# Swapping nanobody side chains against an ABM domain-containing protein

How can a binder cover exposed hydrophobic side chains while satisfying the charged groups beside them? This site on an ABM domain-containing protein poses that problem across several strands, a helix and a loop.

Target sequence: MPKIILEGHIVVAGGDLPAVTSALPTHIQLTRQEAGCLCFEVTQNPNAENIFFVYEEFIDRAAFEKHQRRLRSSDWGRATANVQRHYQVREVH

Starting nanobody: QLQLVESGGGLVQAGGSMRLSCAASRNIRPLTVGWHRQAPGKQRELVAKIILSYTFYADSVKGRFTISRDNTKNTVYLQMNSLKVEDTAVYYCAAKTSMESKTYWGQGTQVTVSS

Co-folded model of the target and the binder:
Amino acid sequence: MPKIILEGHIVVAGGDLPAVTSALPTHIQLTRQEAGCLCFEVTQNPNAENIFFVYEEFIDRAAFEKHQRRLRSSDWGRATANVQRHYQVREVH
Amino acid sequence: QLQLVESGGGLVQAGGSMRLSCAASRNIRPLTVGWHRQAPGKQRELVAKIILSYTFYADSVKGRFTISRDNTKNTVYLQMNSLKVEDTAVYYCAAKTSMESKTYWGQGTQVTVSS
């Protein structure tokens, strides 16, 4: 089954930034604990505090979709409900 | 954990070009990877850094230096053009993971620009 890679960035509205920043450490911890998560990195842009670079690797699409379902009901999902998302998702065989 | 090995340094005449390489022991795509330099008796300074498709440069090198990455080789490059004597320094590769303050450093490679 092909590996799934998601990469890009999100743009956070200024009013949402404290909630996103507060929720991020737990989101990273829980994601890295998920079976099938091979790599998960979220990095705030040093020159633009409202932009976060995102890179994710999952062992297959099932693991990726399970992750997506979990985050929708999480503090991270709530904090990022209104962010602009600039992602690309690809399969690697 | 993460090991970084620089190469490509040496002697070059002013106005010339040189490409440095930084080979990493694991996937660097998600990492912030950068080049710093230190001349004798001076503080180490950021030259350039890259994360994903985003690049950042010190004002002193903008337009002359280009940072790039080859993910298949886990290698970051610094292409240095229009070199000046003041670019003479030991160049270090550095990498950071998300949410960590720790920076991983290579051992450095000497670049000497002669007039």

All structures and binding changes here come from computational prediction rather than laboratory measurement. Numbering runs sequentially along each chain, not by an antibody scheme. Each variant makes one swap in the parent sequence, the best binder design so far, and is compared with it.

## T to S at position 97

Problem: The starting design has no reliable pose, so the contacts of its CDR3 residue T97 are unknown. How would serine change engagement with the target?

Solution: It strengthens predicted engagement and is carried forward. S97 hydrogen-bonds to target R32 and E41. Shedding threonine's methyl may let the hydroxyl reach both.

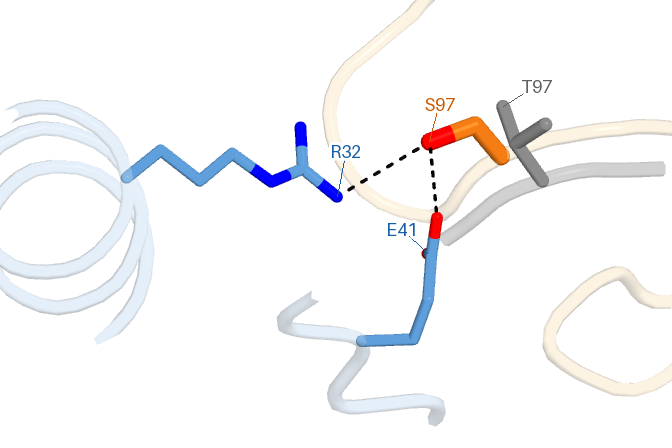
T to S at position 97, with the old side chain gray, the new one orange, and target R32 and E41 blue. Only one of the repeated predictions is pictured each time, with dashes for its possible hydrogen bonds; a bond that most other predictions lack is treated as absent in the text.

## S to Y at position 98

Problem: In CDR3, S98 hydrogen-bonds to target R32, E41 and the V42 backbone. Is tyrosine predicted to strengthen or weaken binding?

Solution: It is predicted to weaken it greatly, leaving no dependable pose. The ring probably cannot fit where serine does.

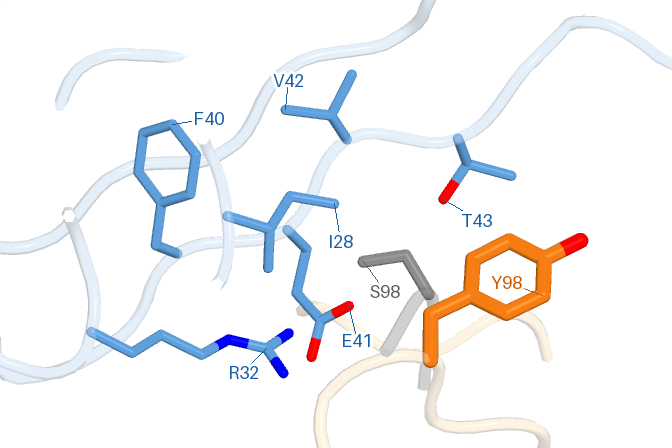
S to Y at position 98, overlaid on the parent's pose, with target R32, E41 and V42.

## Y to F at position 54

Problem: In CDR2, Y54 hydrogen-bonds to target H9 and rests against target F53. Would phenylalanine make a stronger or weaker candidate?

Solution: Weaker, the prediction suggests, and the pose becomes uncertain. Losing the side chain's polar tip may be responsible.

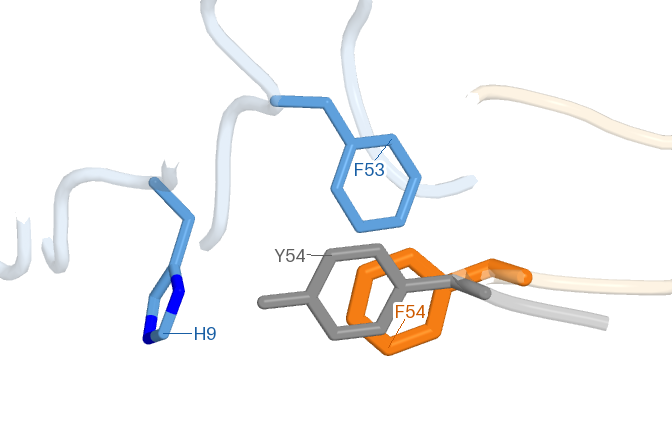
Y to F at position 54, with target H9 and F53.

## L to Y at position 31

Problem: In CDR1, L31 only grazes target E41. What is the binding consequence of tyrosine here?

Solution: Predicted binding is sharply reduced, with no clear pose. So slight a contact does not explain the loss.

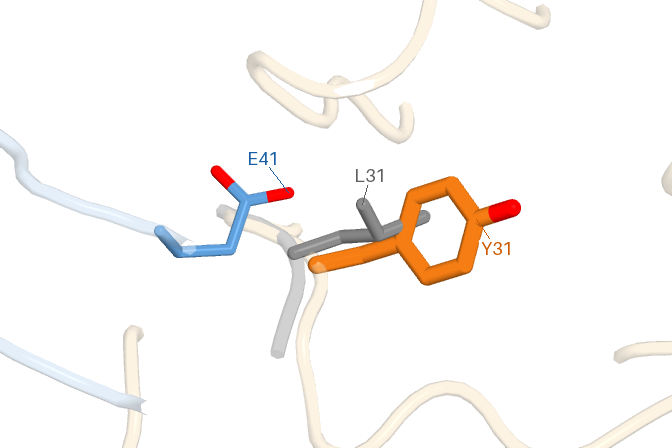
L to Y at position 31, with target E41.

## P to Y at position 30

Problem: In CDR1, P30 lies against target C39, E41 and Y55. Would a tyrosine variant lose grip?

Solution: Yes, its modelled grip loosens greatly, and its placement is unreliable. Proline's compact ring may both fit this patch and shape the loop.

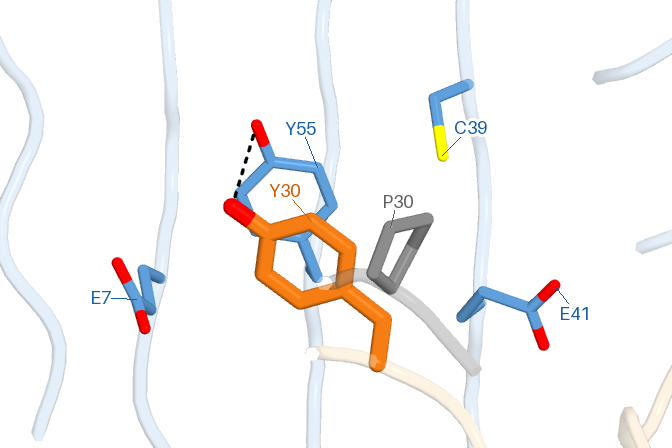
P to Y at position 30, with target C39, E41 and Y55.

## S to I at position 98

Problem: Binder S98 hydrogen-bonds with target R32, E41 and V42. Relative to the parent sequence, is an isoleucine variant tighter or looser?

Solution: It is predicted to be far looser, without a settled pose. Isoleucine lacks the hydroxyl and likely crowds these polar partners.

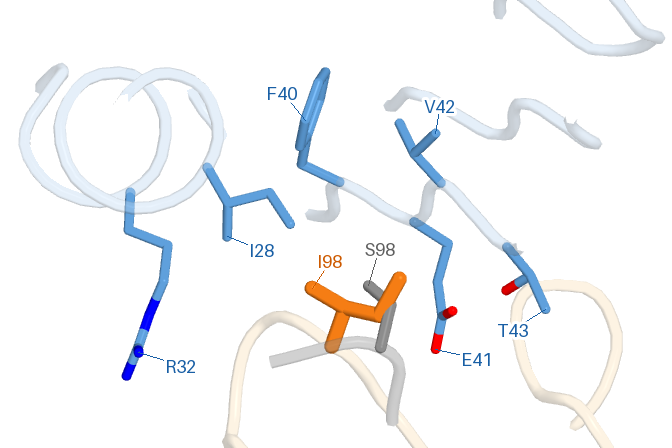
S to I at position 98, with target R32, E41 and V42.

## L to H at position 52

Problem: In CDR2, L52 leans on target Y55. How would histidine change engagement?

Solution: It weakens computed engagement, and no trustworthy pose emerges. A flat, polar ring may match this surface less well than leucine.

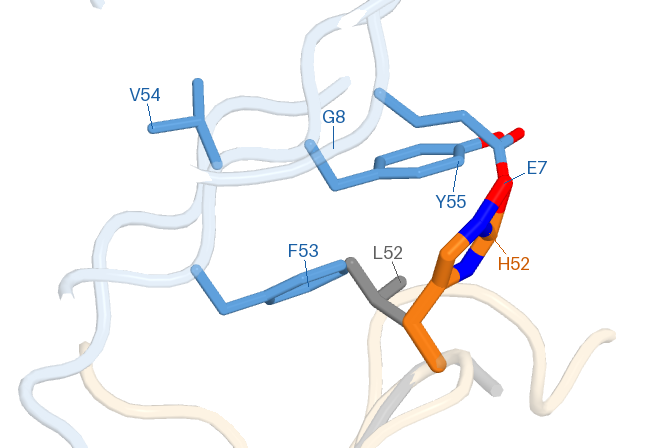
L to H at position 52, with target F53, V54 and Y55.

## Y to K at position 54

Problem: Binder Y54 contacts target H9 and F53. Is lysine predicted to strengthen or weaken binding?

Solution: It is predicted to strengthen it, and this variant becomes the parent sequence. K54 lacks the H9 hydrogen bond but still meets F53, while binder S98 gains a backbone hydrogen bond to target R32. Lysine may suit because, like tyrosine, it combines a hydrocarbon body with a polar tip.

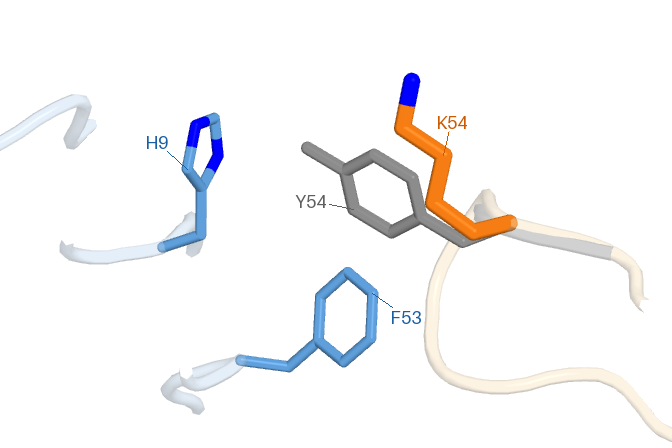
Y to K at position 54, with target H9 and F53.

## I to V at position 51

Problem: In CDR2, I51 sits against target T43 and F53. Would valine make a stronger or weaker candidate?

Solution: Much weaker, by prediction, with no credible pose. One carbon fewer may leave a gap in the packing.

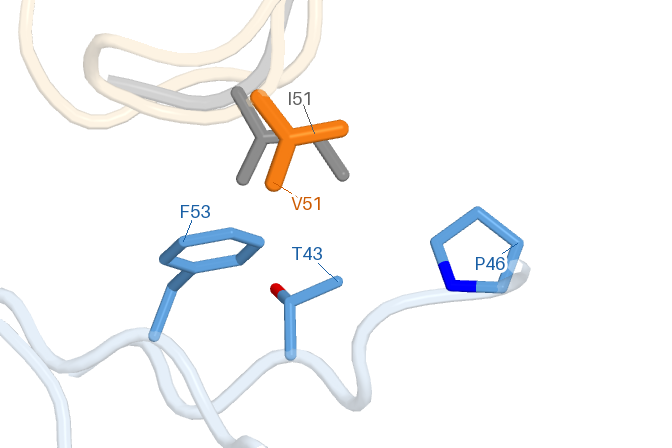
I to V at position 51, with target T43, P46 and F53.

## F to W at position 56

Problem: In CDR2, F56 covers target F53 and the target's loop residues N45, P46 and N47. What does tryptophan do to binding?

Solution: Predicted binding falls steeply, and the pose is unresolved. The double ring is probably too large here.

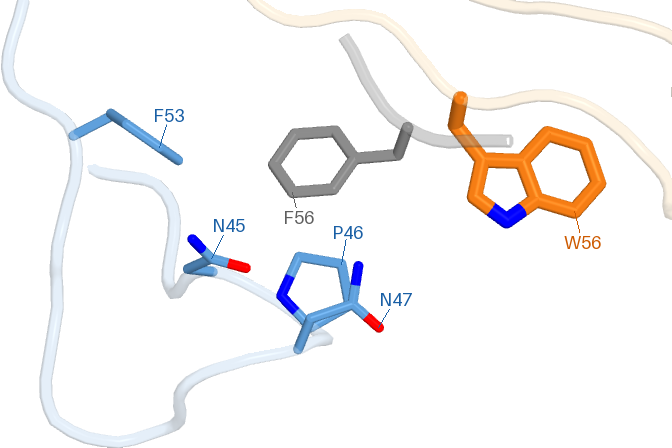
F to W at position 56, with target N45, P46, N47 and F53.

## M to V at position 99

Problem: In CDR3, M99 touches P25 and I28 on the target's helix. Would a valine variant lose grip?

Solution: No, its modelled grip stays about the same, and the parent sequence keeps methionine. V99 contacts target I28 and E41. Binder S97 and S98 lose their hydrogen bonds to target R32, but S98 gains one to target T43, perhaps helping to compensate.

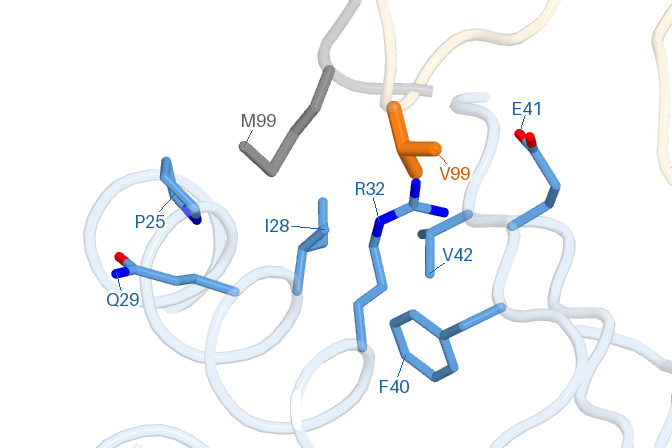
M to V at position 99, with target P25, I28, R32 and E41.

## P to Q at position 30

Problem: Binder P30 now rests on target C39 and Y55. Is a glutamine variant tighter or looser than the parent sequence?

Solution: It is computed to be far looser and cannot be reliably placed. Flexible, polar glutamine may sacrifice both packing and loop rigidity.

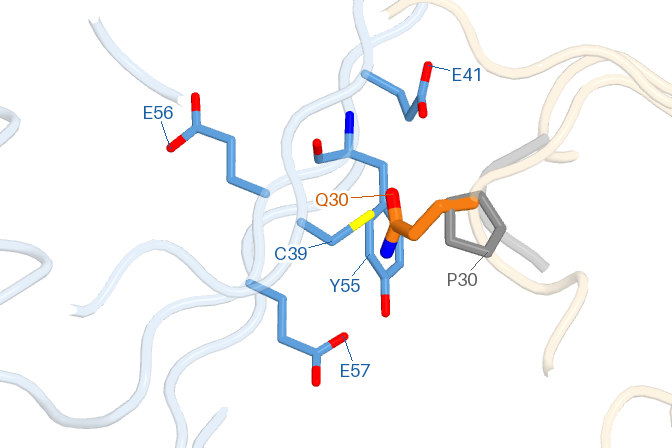
P to Q at position 30, overlaid on the parent's pose, with target C39, E41 and Y55.

## L to F at position 52

Problem: Binder L52 contacts target Y55. How would phenylalanine change engagement?

Solution: It greatly weakens predicted engagement, leaving the pose in doubt. Hydrophobicity alone seems insufficient, and the ring may be too bulky.

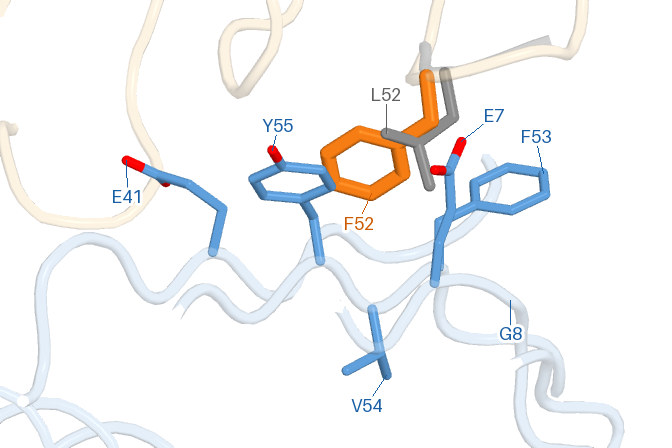
L to F at position 52, with target F53, V54 and Y55.

## S to L at position 98

Problem: Binder S98 hydrogen-bonds to target R32 and E41 through both side chain and backbone, and also to target V42, against which it nestles. Is leucine predicted to strengthen or weaken binding?

Solution: It is predicted to weaken it severely, with no convincing pose. Like tyrosine and isoleucine, leucine probably overfills a small polar space.

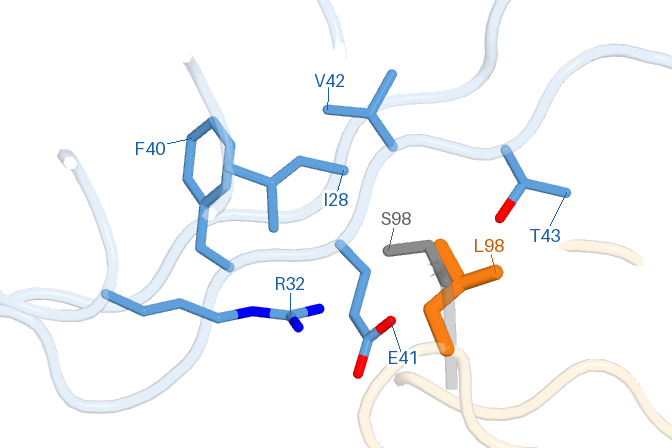
S to L at position 98, with target R32, E41 and V42.

## R to Y at position 29

Problem: In CDR1, R29 forms a salt bridge with target E7. Would tyrosine make a stronger or weaker candidate?

Solution: Stronger, the prediction suggests, and the swap is kept. Y29 hydrogen-bonds to E7 and lies against both E7 and target Y55. Binder M99 gains contact with target R32, while binder S98 loses its hydrogen bonds to that residue. The added packing plausibly outweighs the lost polar interactions.

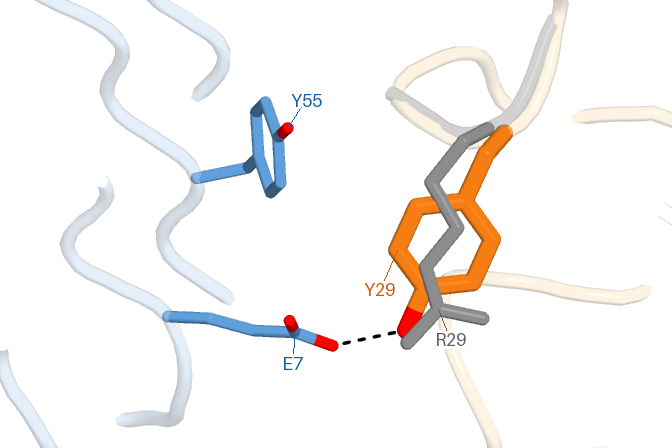
R to Y at position 29, with target E7 and Y55.

## K to Y at position 54

Problem: Binder K54 rests against target F53. What is the binding consequence of returning to tyrosine?

Solution: Predicted binding is enhanced, and this variant becomes the parent sequence. Y54 keeps the F53 contact, and binder S98 regains a hydrogen bond to target R32. Lysine ranks higher alongside binder R29 and tyrosine alongside Y29, so the preference appears to depend on context, though the contacts do not establish why.

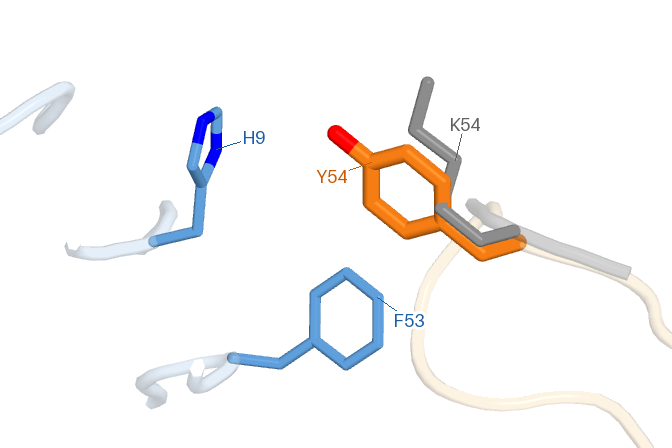
K to Y at position 54, with target H9 and F53.

## P to E at position 30

Problem: Binder P30 still touches target C39 and Y55. Would a glutamate variant lose grip?

Solution: Yes, its expected grip loosens drastically, with no dependable pose. As with tyrosine and glutamine, losing proline's shape is a likely cause, and repulsion from target E41 may add to it.

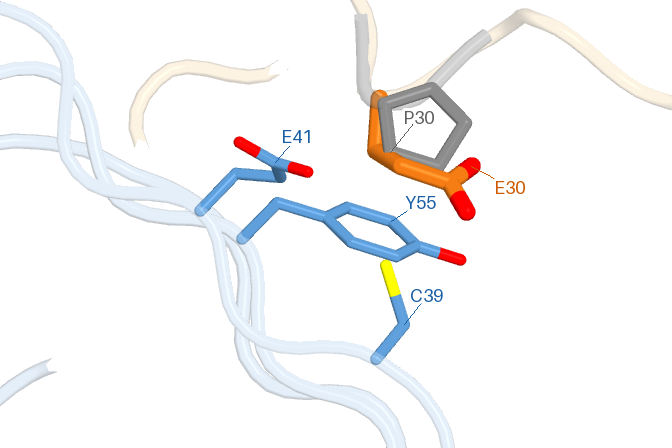
P to E at position 30, overlaid on the parent's pose, with target C39, E41 and Y55.

## L to I at position 52

Problem: Binder L52 sits against target Y55. Is an isoleucine variant tighter or looser than the parent sequence?

Solution: It is predicted to be far looser. I52 still meets Y55, and binder Y54 gains a hydrogen bond to target H9, so the contacts do not explain the drop. Together with histidine and phenylalanine, this suggests that leucine's particular shape matters.

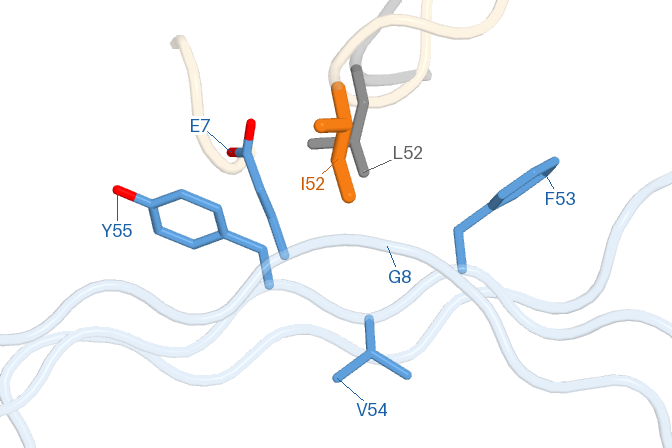
L to I at position 52, with target F53, V54 and Y55.

## What this target wants from a binder

The best design overall carries T to S at position 97 and R to Y at position 29, with tyrosine back at 54. It ranks far above the start, and its interface is confidently predicted.

Final sequence: QLQLVESGGGLVQAGGSMRLSCAASRNIYPLTVGWHRQAPGKQRELVAKIILSYTFYADSVKGRFTISRDNTKNTVYLQMNSLKVEDTAVYYCAAKSSMESKTYWGQGTQVTVSS

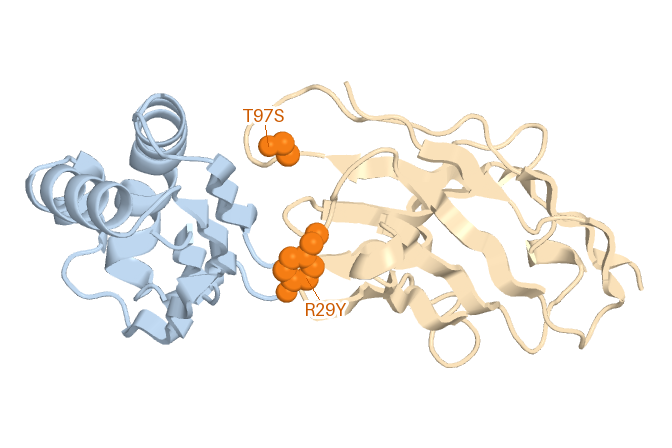
The whole final complex, with the target pale blue, the binder pale orange, and the binder's changed side chains, Y29 and S97, as orange spheres.

The predictions favor small hydroxyl side chains facing target R32 and E41, supplied by binder S97 and S98. Beside them, binder M99 covers target L24 and I28, and binder E100 forms a salt bridge with R32. Valine does about as well at 99 in the one background tested.

Around target Y55, they favor tyrosine at binder position 29, which also hydrogen-bonds to target E7, with proline at 30 and leucine at 52. Around target F53, they favor the binder's hydrophobic I51 and F56 and a polar-tipped side chain at 54, preferably tyrosine once Y29 is present.

They argue against enlarging binder positions 31, 56 or 98, shortening I51, or replacing P30 or L52. Even a swap between leucine and its isomer can sharply reduce predicted binding.